Our target is the UPF0248 protein Msed_0897 from Metallosphaera sedula.

Its sequence: MTIKDELNRILWTRRDLENYSVLIVDRFKGLVEIPFPRIERVDNTYIYLDDDTVIPIHRVMEIRMKGQVIWSRTANRR

Our starting antibody Fv: VH: EVQLVQSGAEVKKPGASVKVSCKASGYTFTNSAIHWVRQAPGQGLEWIGGIVTNSDDIKYRQKFQGRVTMTADTSTSTVYMELSSLRSEDTAVYYCARLKREVKGGGITRSVDVWGQGTLVTVSS VL: DVQVTQSPSSLSASVGDRVTITCRSSQSLQDNDIYSSLSWYLHKPGKAPQLLIYEISDRASGVPDRFSGSGSGTDFTLTISSLQPEDFATYYCMQDSAFVLTFGQGTKVEIK

A model of the two together, with the target as the first chain:
Amino acid sequence: MTIKDELNRILWTRRDLENYSVLIVDRFKGLVEIPFPRIERVDNTYIYLDDDTVIPIHRVMEIRMKGQVIWSRTANRR
Amino acid sequence: EVQLVQSGAEVKKPGASVKVSCKASGYTFTNSAIHWVRQAPGQGLEWIGGIVTNSDDIKYRQKFQGRVTMTADTSTSTVYMELSSLRSEDTAVYYCARLKREVKGGGITRSVDVWGQGTLVTVSS
Amino acid sequence: DVQVTQSPSSLSASVGDRVTITCRSSQSLQDNDIYSSLSWYLHKPGKAPQLLIYEISDRASGVPDRFSGSGSGTDFTLTISSLQPEDFATYYCMQDSAFVLTFGQGTKVEIK
Repeated sequence: MTIKDELNRILWTRRDLENYSVLIVDRFKGLVEIPFPRIERVDNTYIYLDDDTVIPIHRVMEIRMKGQVIWSRTANRR
Repeated sequence: EVQLVQSGAEVKKPGASVKVSCKASGYTFTNSAIHWVRQAPGQGLEWIGGIVTNSDDIKYRQKFQGRVTMTADTSTSTVYMELSSLRSEDTAVYYCARLKREVKGGGITRSVDVWGQGTLVTVSS
Repeated sequence: DVQVTQSPSSLSASVGDRVTITCRSSQSLQDNDIYSSLSWYLHKPGKAPQLLIYEISDRASGVPDRFSGSGSGTDFTLTISSLQPEDFATYYCMQDSAFVLTFGQGTKVEIK
């Protein structure tokens, strides 16, 4: 299952998108949390936000729900 | 104007496959999903499955799992449904239908609002 | 799996009558996490289904005011306040639960 598929699953199956967010790496700000209601669509390469911002999908480190991590790129670290 | 236009009627023998197309126009294809629903003679509406048009997110009704494949071609705004190992009970009118997702008042609303004209698939010897 | 049951299976009514069709789901729409909604469709032979009501009570574009939807939880109602000759059709309720669609068995409305 790809990160794209997980993001789209949430976008298309959940009612309460305001409780979901992605944590991304930003070159200047470090880790930035973006709420799901800002996400218009996702493809294999990018997340597209409601203000025409485009984020490479590989910058997503975590998906959170009510502050709890439900997906992590580094989940298998020791 | 939002439209879904389906391919023409098909006559197939048992054991064959059928591939029905559904071409969308008048809206942003990649921000939607397409469901497939059929109606056999004398029966009600039966959901087959659905596909989010810009991803690999597909859901099939369990009874069709293993016999149905749905694909989307974003360059032509077209969704395909292929049903294999056809039987006489697969004779039906097959519809594609758009699931529209809107953000409204801070929440999501969804509706299956636009339907294709239907494609009759007849399975007979 | 969600099950959706309509009542009645068929009815006969005259032009001008108030018609009520009910729909009962095995799964409540009152889940804050999983998206679920209930819709109503009109279906005539040889035509595609037509959306009448979505999100329990919202009329689709172009649908006359005589159609209304109501309900909550597991129990839902479609009301036609004054039946017209063009309203004879089969009516279906449909529950969308997290991208899975379940139709009721249909209610055939025949005009006397």

Every structure and binding outcome here is a computational estimate, and none has been measured.

The first mutant combines H:D57K in CDR-H2, L:S36Y in CDR-L1 and L:F99N in CDR-L3, and it is predicted to keep roughly the starting affinity. (H: and L: mark the antibody's heavy and light chains, each numbered sequentially; target residues have no prefix.) Neither design settles reliably on the target, so we have no contacts to interpret. The start remains the current lead.

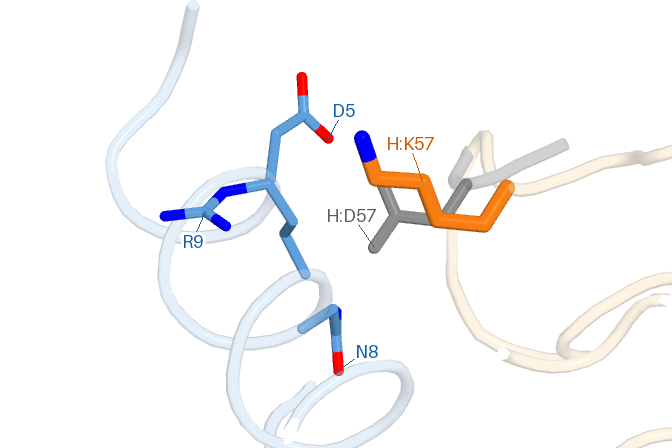
H:D57K is shown with target D5, N8 and R9, with the old side chain gray, the new one orange and the target blue. Throughout, dashed lines are the polar contacts of just the one model drawn; the text counts only contacts that most of the models share.

L:Y35D in CDR-L1, compared with the current lead, produces looser predicted binding. An aromatic ring gives way to a short acid, but with the binding position still uncertain, we cannot say which half of that exchange hurts. We keep the tyrosine.

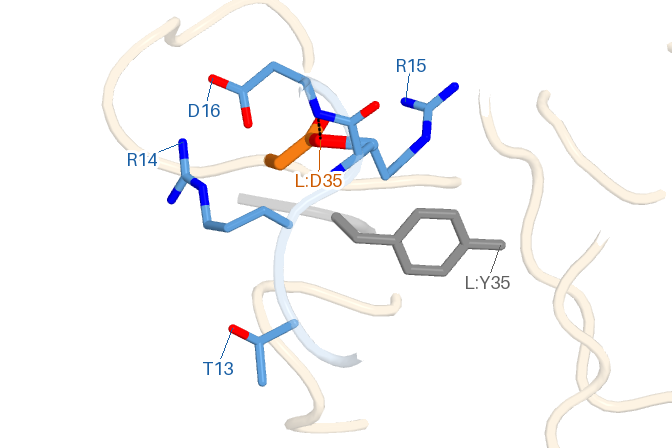
L:Y35D appears with target T13, R14, R15 and D16.

When you put L:D33G into the same loop, predicted affinity rises. Now we have a well-defined complex, in which the glycine's backbone hydrogen-bonds to R14 and to the backbone of R15. The aspartate may have been repelled by nearby D16, keeping the two backbones apart. This mutant becomes the current lead.

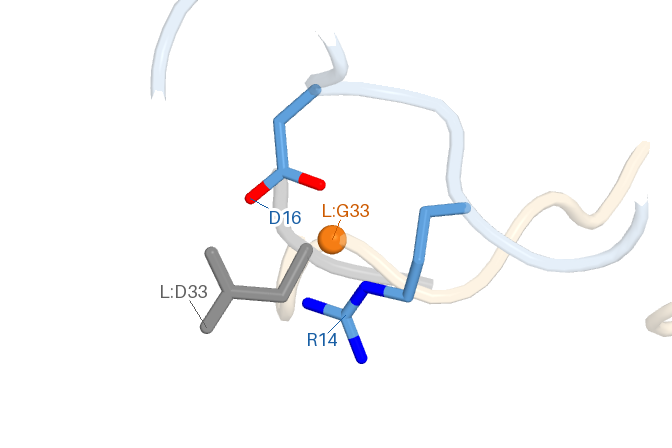
Here is L:D33G beside target R14 and D16.

The mutant with H:R101N, L:G33Y and L:I34S is expected to lose affinity. In the current lead, H:R101 reaches from CDR-H3 to hydrogen-bond with the E40 backbone, L:G33 holds R14 and R15, and L:I34 only grazes T13 through R15. After the edits, the antibody can no longer be placed reliably. Asparagine may be too short to replace that arginine, but we cannot separate the three edits, and we keep none.

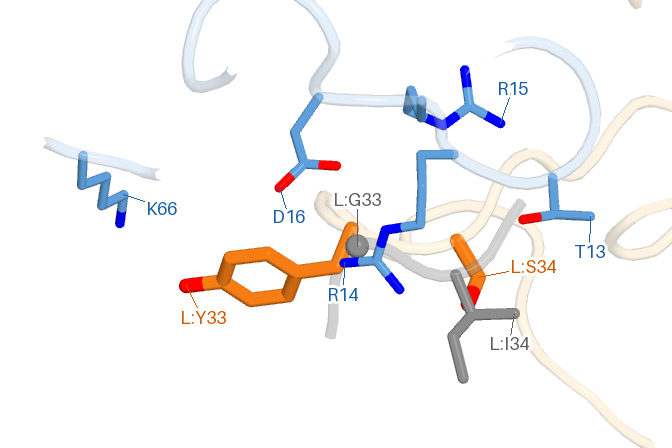
L:G33Y and L:I34S are drawn with target T13 through D16 and K66.

Together, H:D57L, H:G106R and L:G33Q produce about the same modelled binding as the current lead. H:57 shifts its packing from N8 to W12, and the new CDR-H3 arginine rests against E18. L:Q33 loses the glycine's hydrogen bonds, while H:L99 and L:F99 let go of W12. New hydrogen bonds from H:S55 to N8 and from H:I108 to the R15 backbone may help balance those losses. The current lead stays.

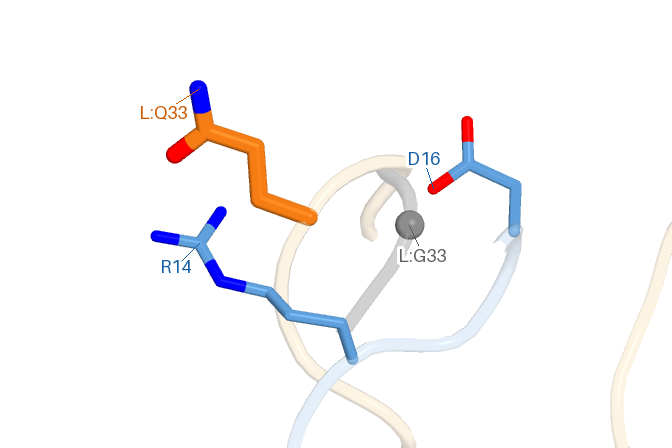
This view shows L:G33Q with target R14 and D16.

When you put in L:G33K alone, predicted affinity holds. Lysine preserves both backbone hydrogen bonds and lies against R14 and D16. So this position has room for a long side chain, which suggests that the earlier gain owed more to removing aspartate than to glycine's small size. We continue with glycine.

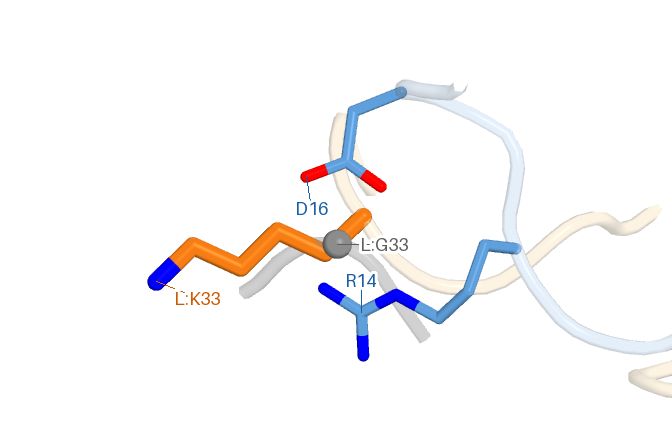
L:G33K is pictured beside target R14 and D16.

The mutant carrying H:G107Q and H:R110F in CDR-H3, plus L:F99L, is predicted to gain a great deal of affinity. H:R110 lay against W12 and hydrogen-bonded to the backbones of L11 and R14. Phenylalanine keeps only the W12 contact, and H:R101 picks up the bond to L11. Meanwhile, L:99 moves from W12 to T13, and H:107 goes from brushing E18 to having no stable partner. An aromatic ring plausibly suits the tryptophan better than a charged group does, though no edit here is tested alone. All three enter the current lead.

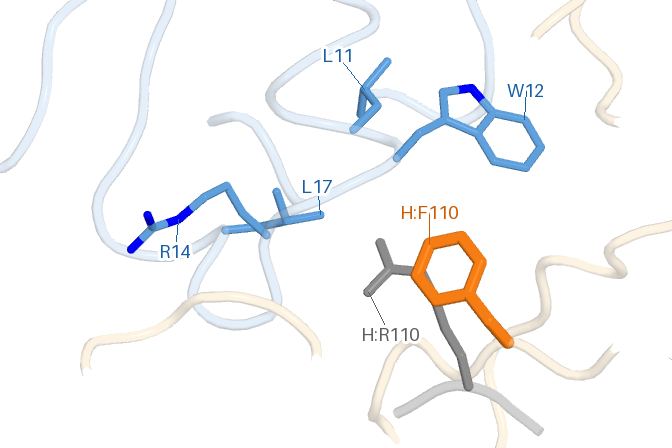
H:R110F is shown among target L11, W12, R14 and L17.

H:V52L in CDR-H2 produces binding computed to match the current lead. Valine already touches W12, and the longer leucine reaches N8 as well. But H:A33 loses its W12 contact and H:D56 its backbone hydrogen bond to D5, so the extra bulk seems mainly to redistribute contacts. Valine stays.

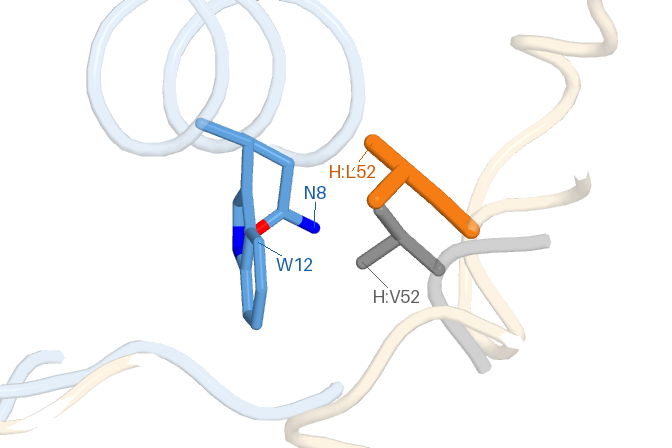
Here is H:V52L with target N8 and W12.

When you put in H:V52T, L:N32D and L:G33Q, predicted affinity falls sharply. The original residues supplied packing on W12 and backbone hydrogen bonds to R14 and R15; the mutant has no dependable binding position. We have seen L:G33Q tolerated in another combination, so suspicion leans toward the polar threonine beside W12 or the new acid in CDR-L1. Neither is isolated, and we drop all three.

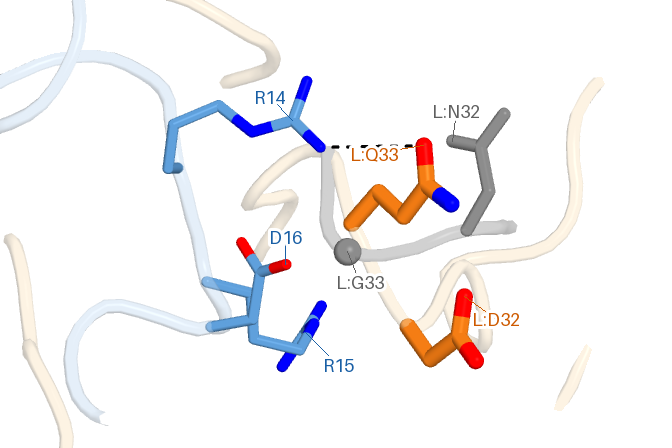
L:G33Q and L:N32D appear with target R14, R15 and D16.

The L:A98G mutant is expected to lose affinity. This CDR-L3 alanine sets its methyl group against T13, which glycine hardly reaches. Losing that small, close contact, and perhaps loosening the loop, apparently outweighs a new contact between L:I34 and R14. We keep alanine.

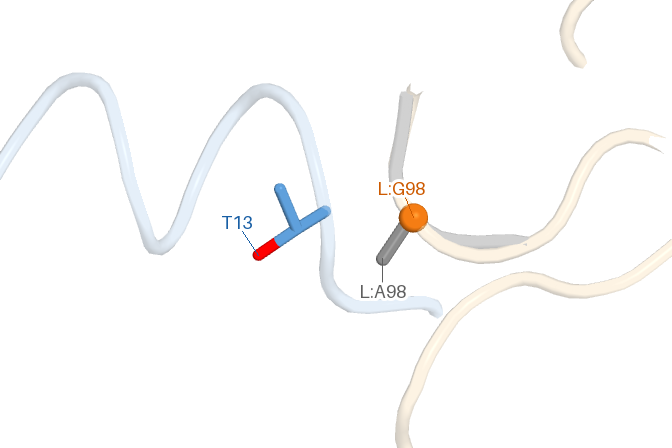
L:A98G is drawn beside target T13.

H:D57I, compared with the current lead, produces tighter predicted binding. The aspartate has no lasting contact in this background, whereas isoleucine nestles against N8 and R9 on the target's helix. Even polar residues have carbon stems, and a hydrophobic side chain probably makes better use of them. Leucine showed no net gain here, but it came with other edits in an earlier design. H:D57I joins the current lead.

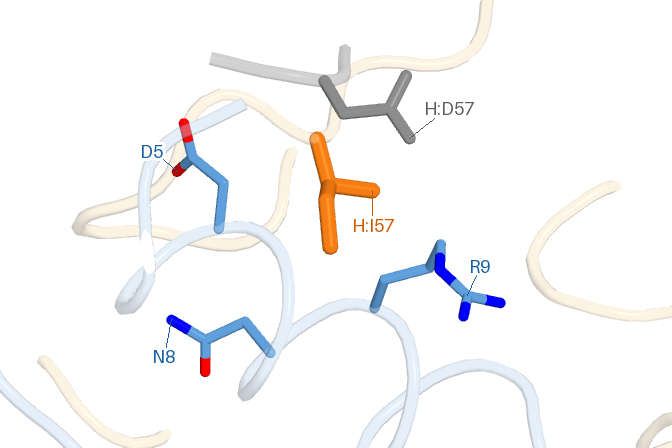
This view shows H:D57I with target D5, N8 and R9.

When you put H:L99E into CDR-H3, modelled affinity holds. Leucine packed against W12, and glutamate only skims it. Elsewhere, H:N54 gains a hydrogen bond to N8, and R15 trades its contacts with L:Y35 and L:S36 for bonds to the backbones of L:L29 and L:Q30. That rearrangement may compensate. We stay with leucine.

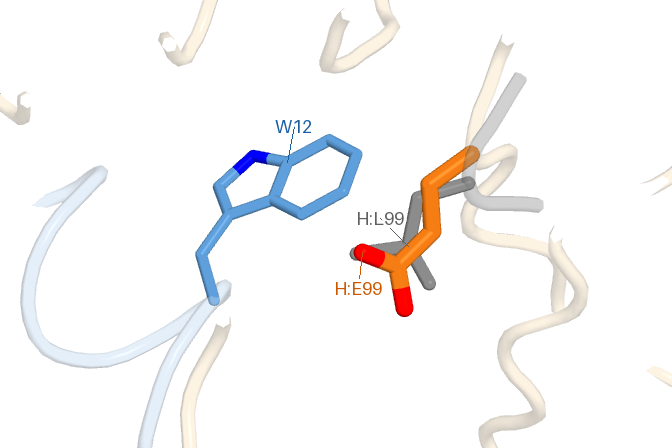
H:L99E is pictured with target W12.

The L:E55Q mutant is predicted to keep the affinity of the current lead. This CDR-L2 glutamate forms a salt bridge with R15, while the neutral glutamine finds no consistent partner. R15 instead gains a bond to the L:Q30 backbone, which may be why the bridge looks dispensable. The edit is not carried forward.

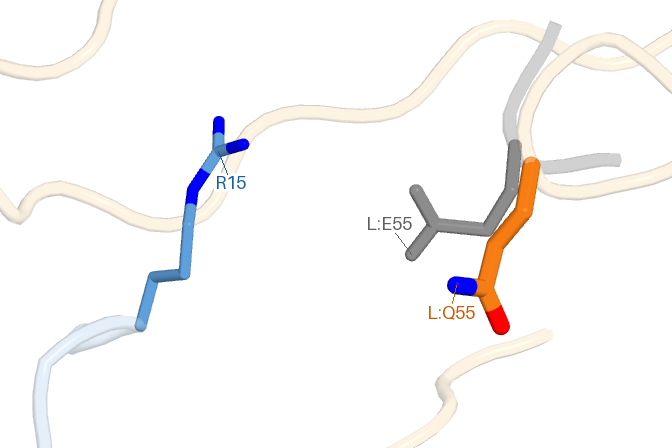
Here is L:E55Q beside target R15.

H:N54D in CDR-H2 produces essentially equivalent predicted binding. The backbone hydrogen bond to K4 survives, and the acid adds a salt bridge to that lysine. However, H:I57 slips off R9, L:L99 leaves T13 and H:D56 loses its bond to D5, possibly cancelling the benefit. We keep asparagine.

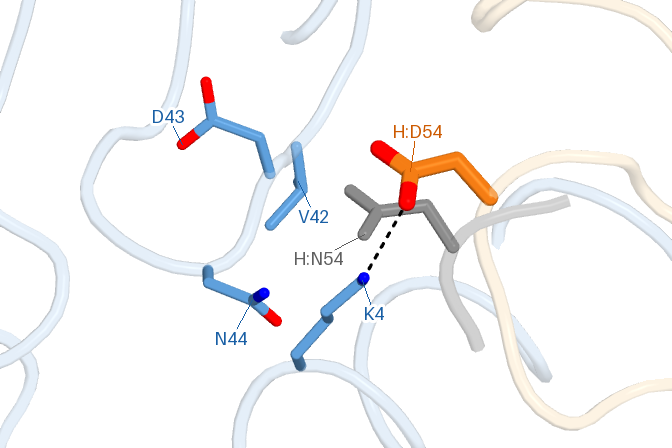
H:N54D appears with target K4, V42, D43 and N44.

When you put in H:I57Y, computed affinity stays about level. Isoleucine covers N8 and R9, while tyrosine covers R9 and T13, and the loop's backbone bonds to K4 and D5 drop away. The helix seems to accept either branched or aromatic packing here. Isoleucine remains.

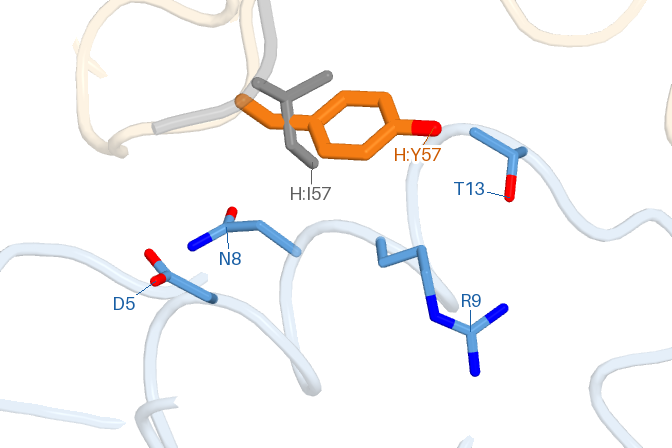
H:I57Y is shown with target D5, N8, R9 and T13.

The H:I108A mutant is predicted to gain affinity. Isoleucine at this CDR-H3 position contacts only L17. Alanine keeps that contact, packs against R15 and hydrogen-bonds to it, including backbone to backbone. Along the loop, H:G106 pairs with the E18 backbone, H:V103 meets P37, and H:R101 switches a bond from the backbone of L11 to that of I39. The smaller side chain probably lets the whole loop settle closer. We keep this edit.

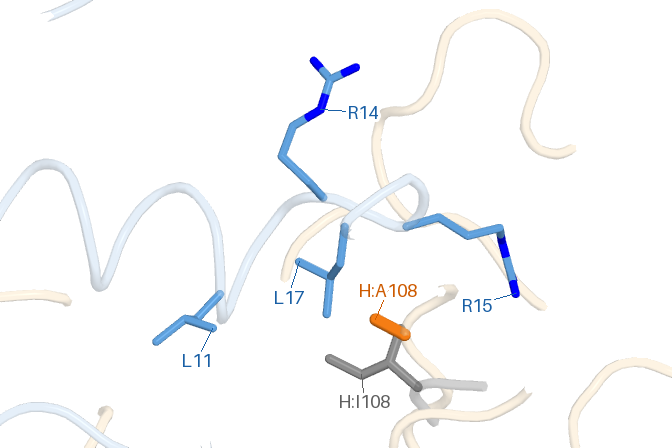
H:I108A is drawn among target L11, R14, R15 and L17.

That gives us the best design of the series, with H:D57I, H:G107Q, H:I108A, H:R110F, L:D33G and L:F99L. It is predicted to bind far more tightly than the start, through a confidently modelled interface.

Its sequence: VH: EVQLVQSGAEVKKPGASVKVSCKASGYTFTNSAIHWVRQAPGQGLEWIGGIVTNSDIIKYRQKFQGRVTMTADTSTSTVYMELSSLRSEDTAVYYCARLKREVKGGQATFSVDVWGQGTLVTVSS VL: DVQVTQSPSSLSASVGDRVTITCRSSQSLQDNGIYSSLSWYLHKPGKAPQLLIYEISDRASGVPDRFSGSGSGTDFTLTISSLQPEDFATYYCMQDSALVLTFGQGTKVEIK

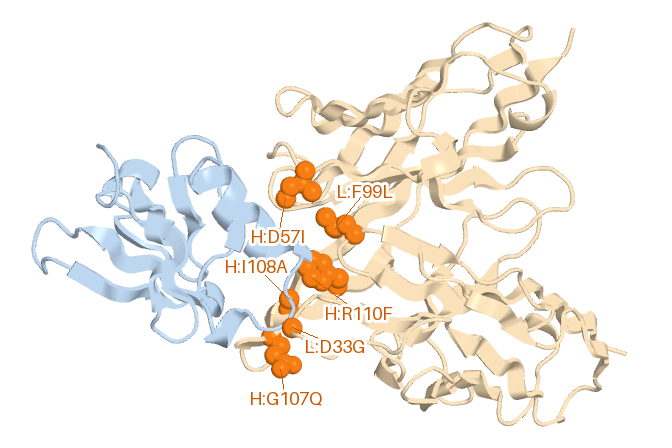
The final complex shows the target in pale blue and the antibody in pale orange, with side chains that differ from the start as orange spheres.

So what does this target want from a binder? The predictions favor a largely hydrophobic cradle for W12, built from H:A33, H:V52, H:L99, H:F110 and L:L99, although H:99 tolerates glutamate. Beside it, they favor an alanine methyl at L:98 against T13, and isoleucine or tyrosine at H:57 along the helix.

They also favor close backbone contact with the target's R14 and R15. That means a small residue at H:108, glycine or lysine at L:33, and tyrosine retained at L:35. On the heavy chain, the long H:R101 reaches the backbones of I39 and E40, though its contribution is never tested alone.

The predictions argue against aspartate at L:33 or L:35, isoleucine's bulk at H:108 and glycine at L:98, and less certainly against an acid at L:32 or a polar residue at H:52. Adding a salt bridge to K4 or removing one from R15 changes little, so predicted affinity here seems to depend more on snug packing and backbone hydrogen bonds than on pairing charges.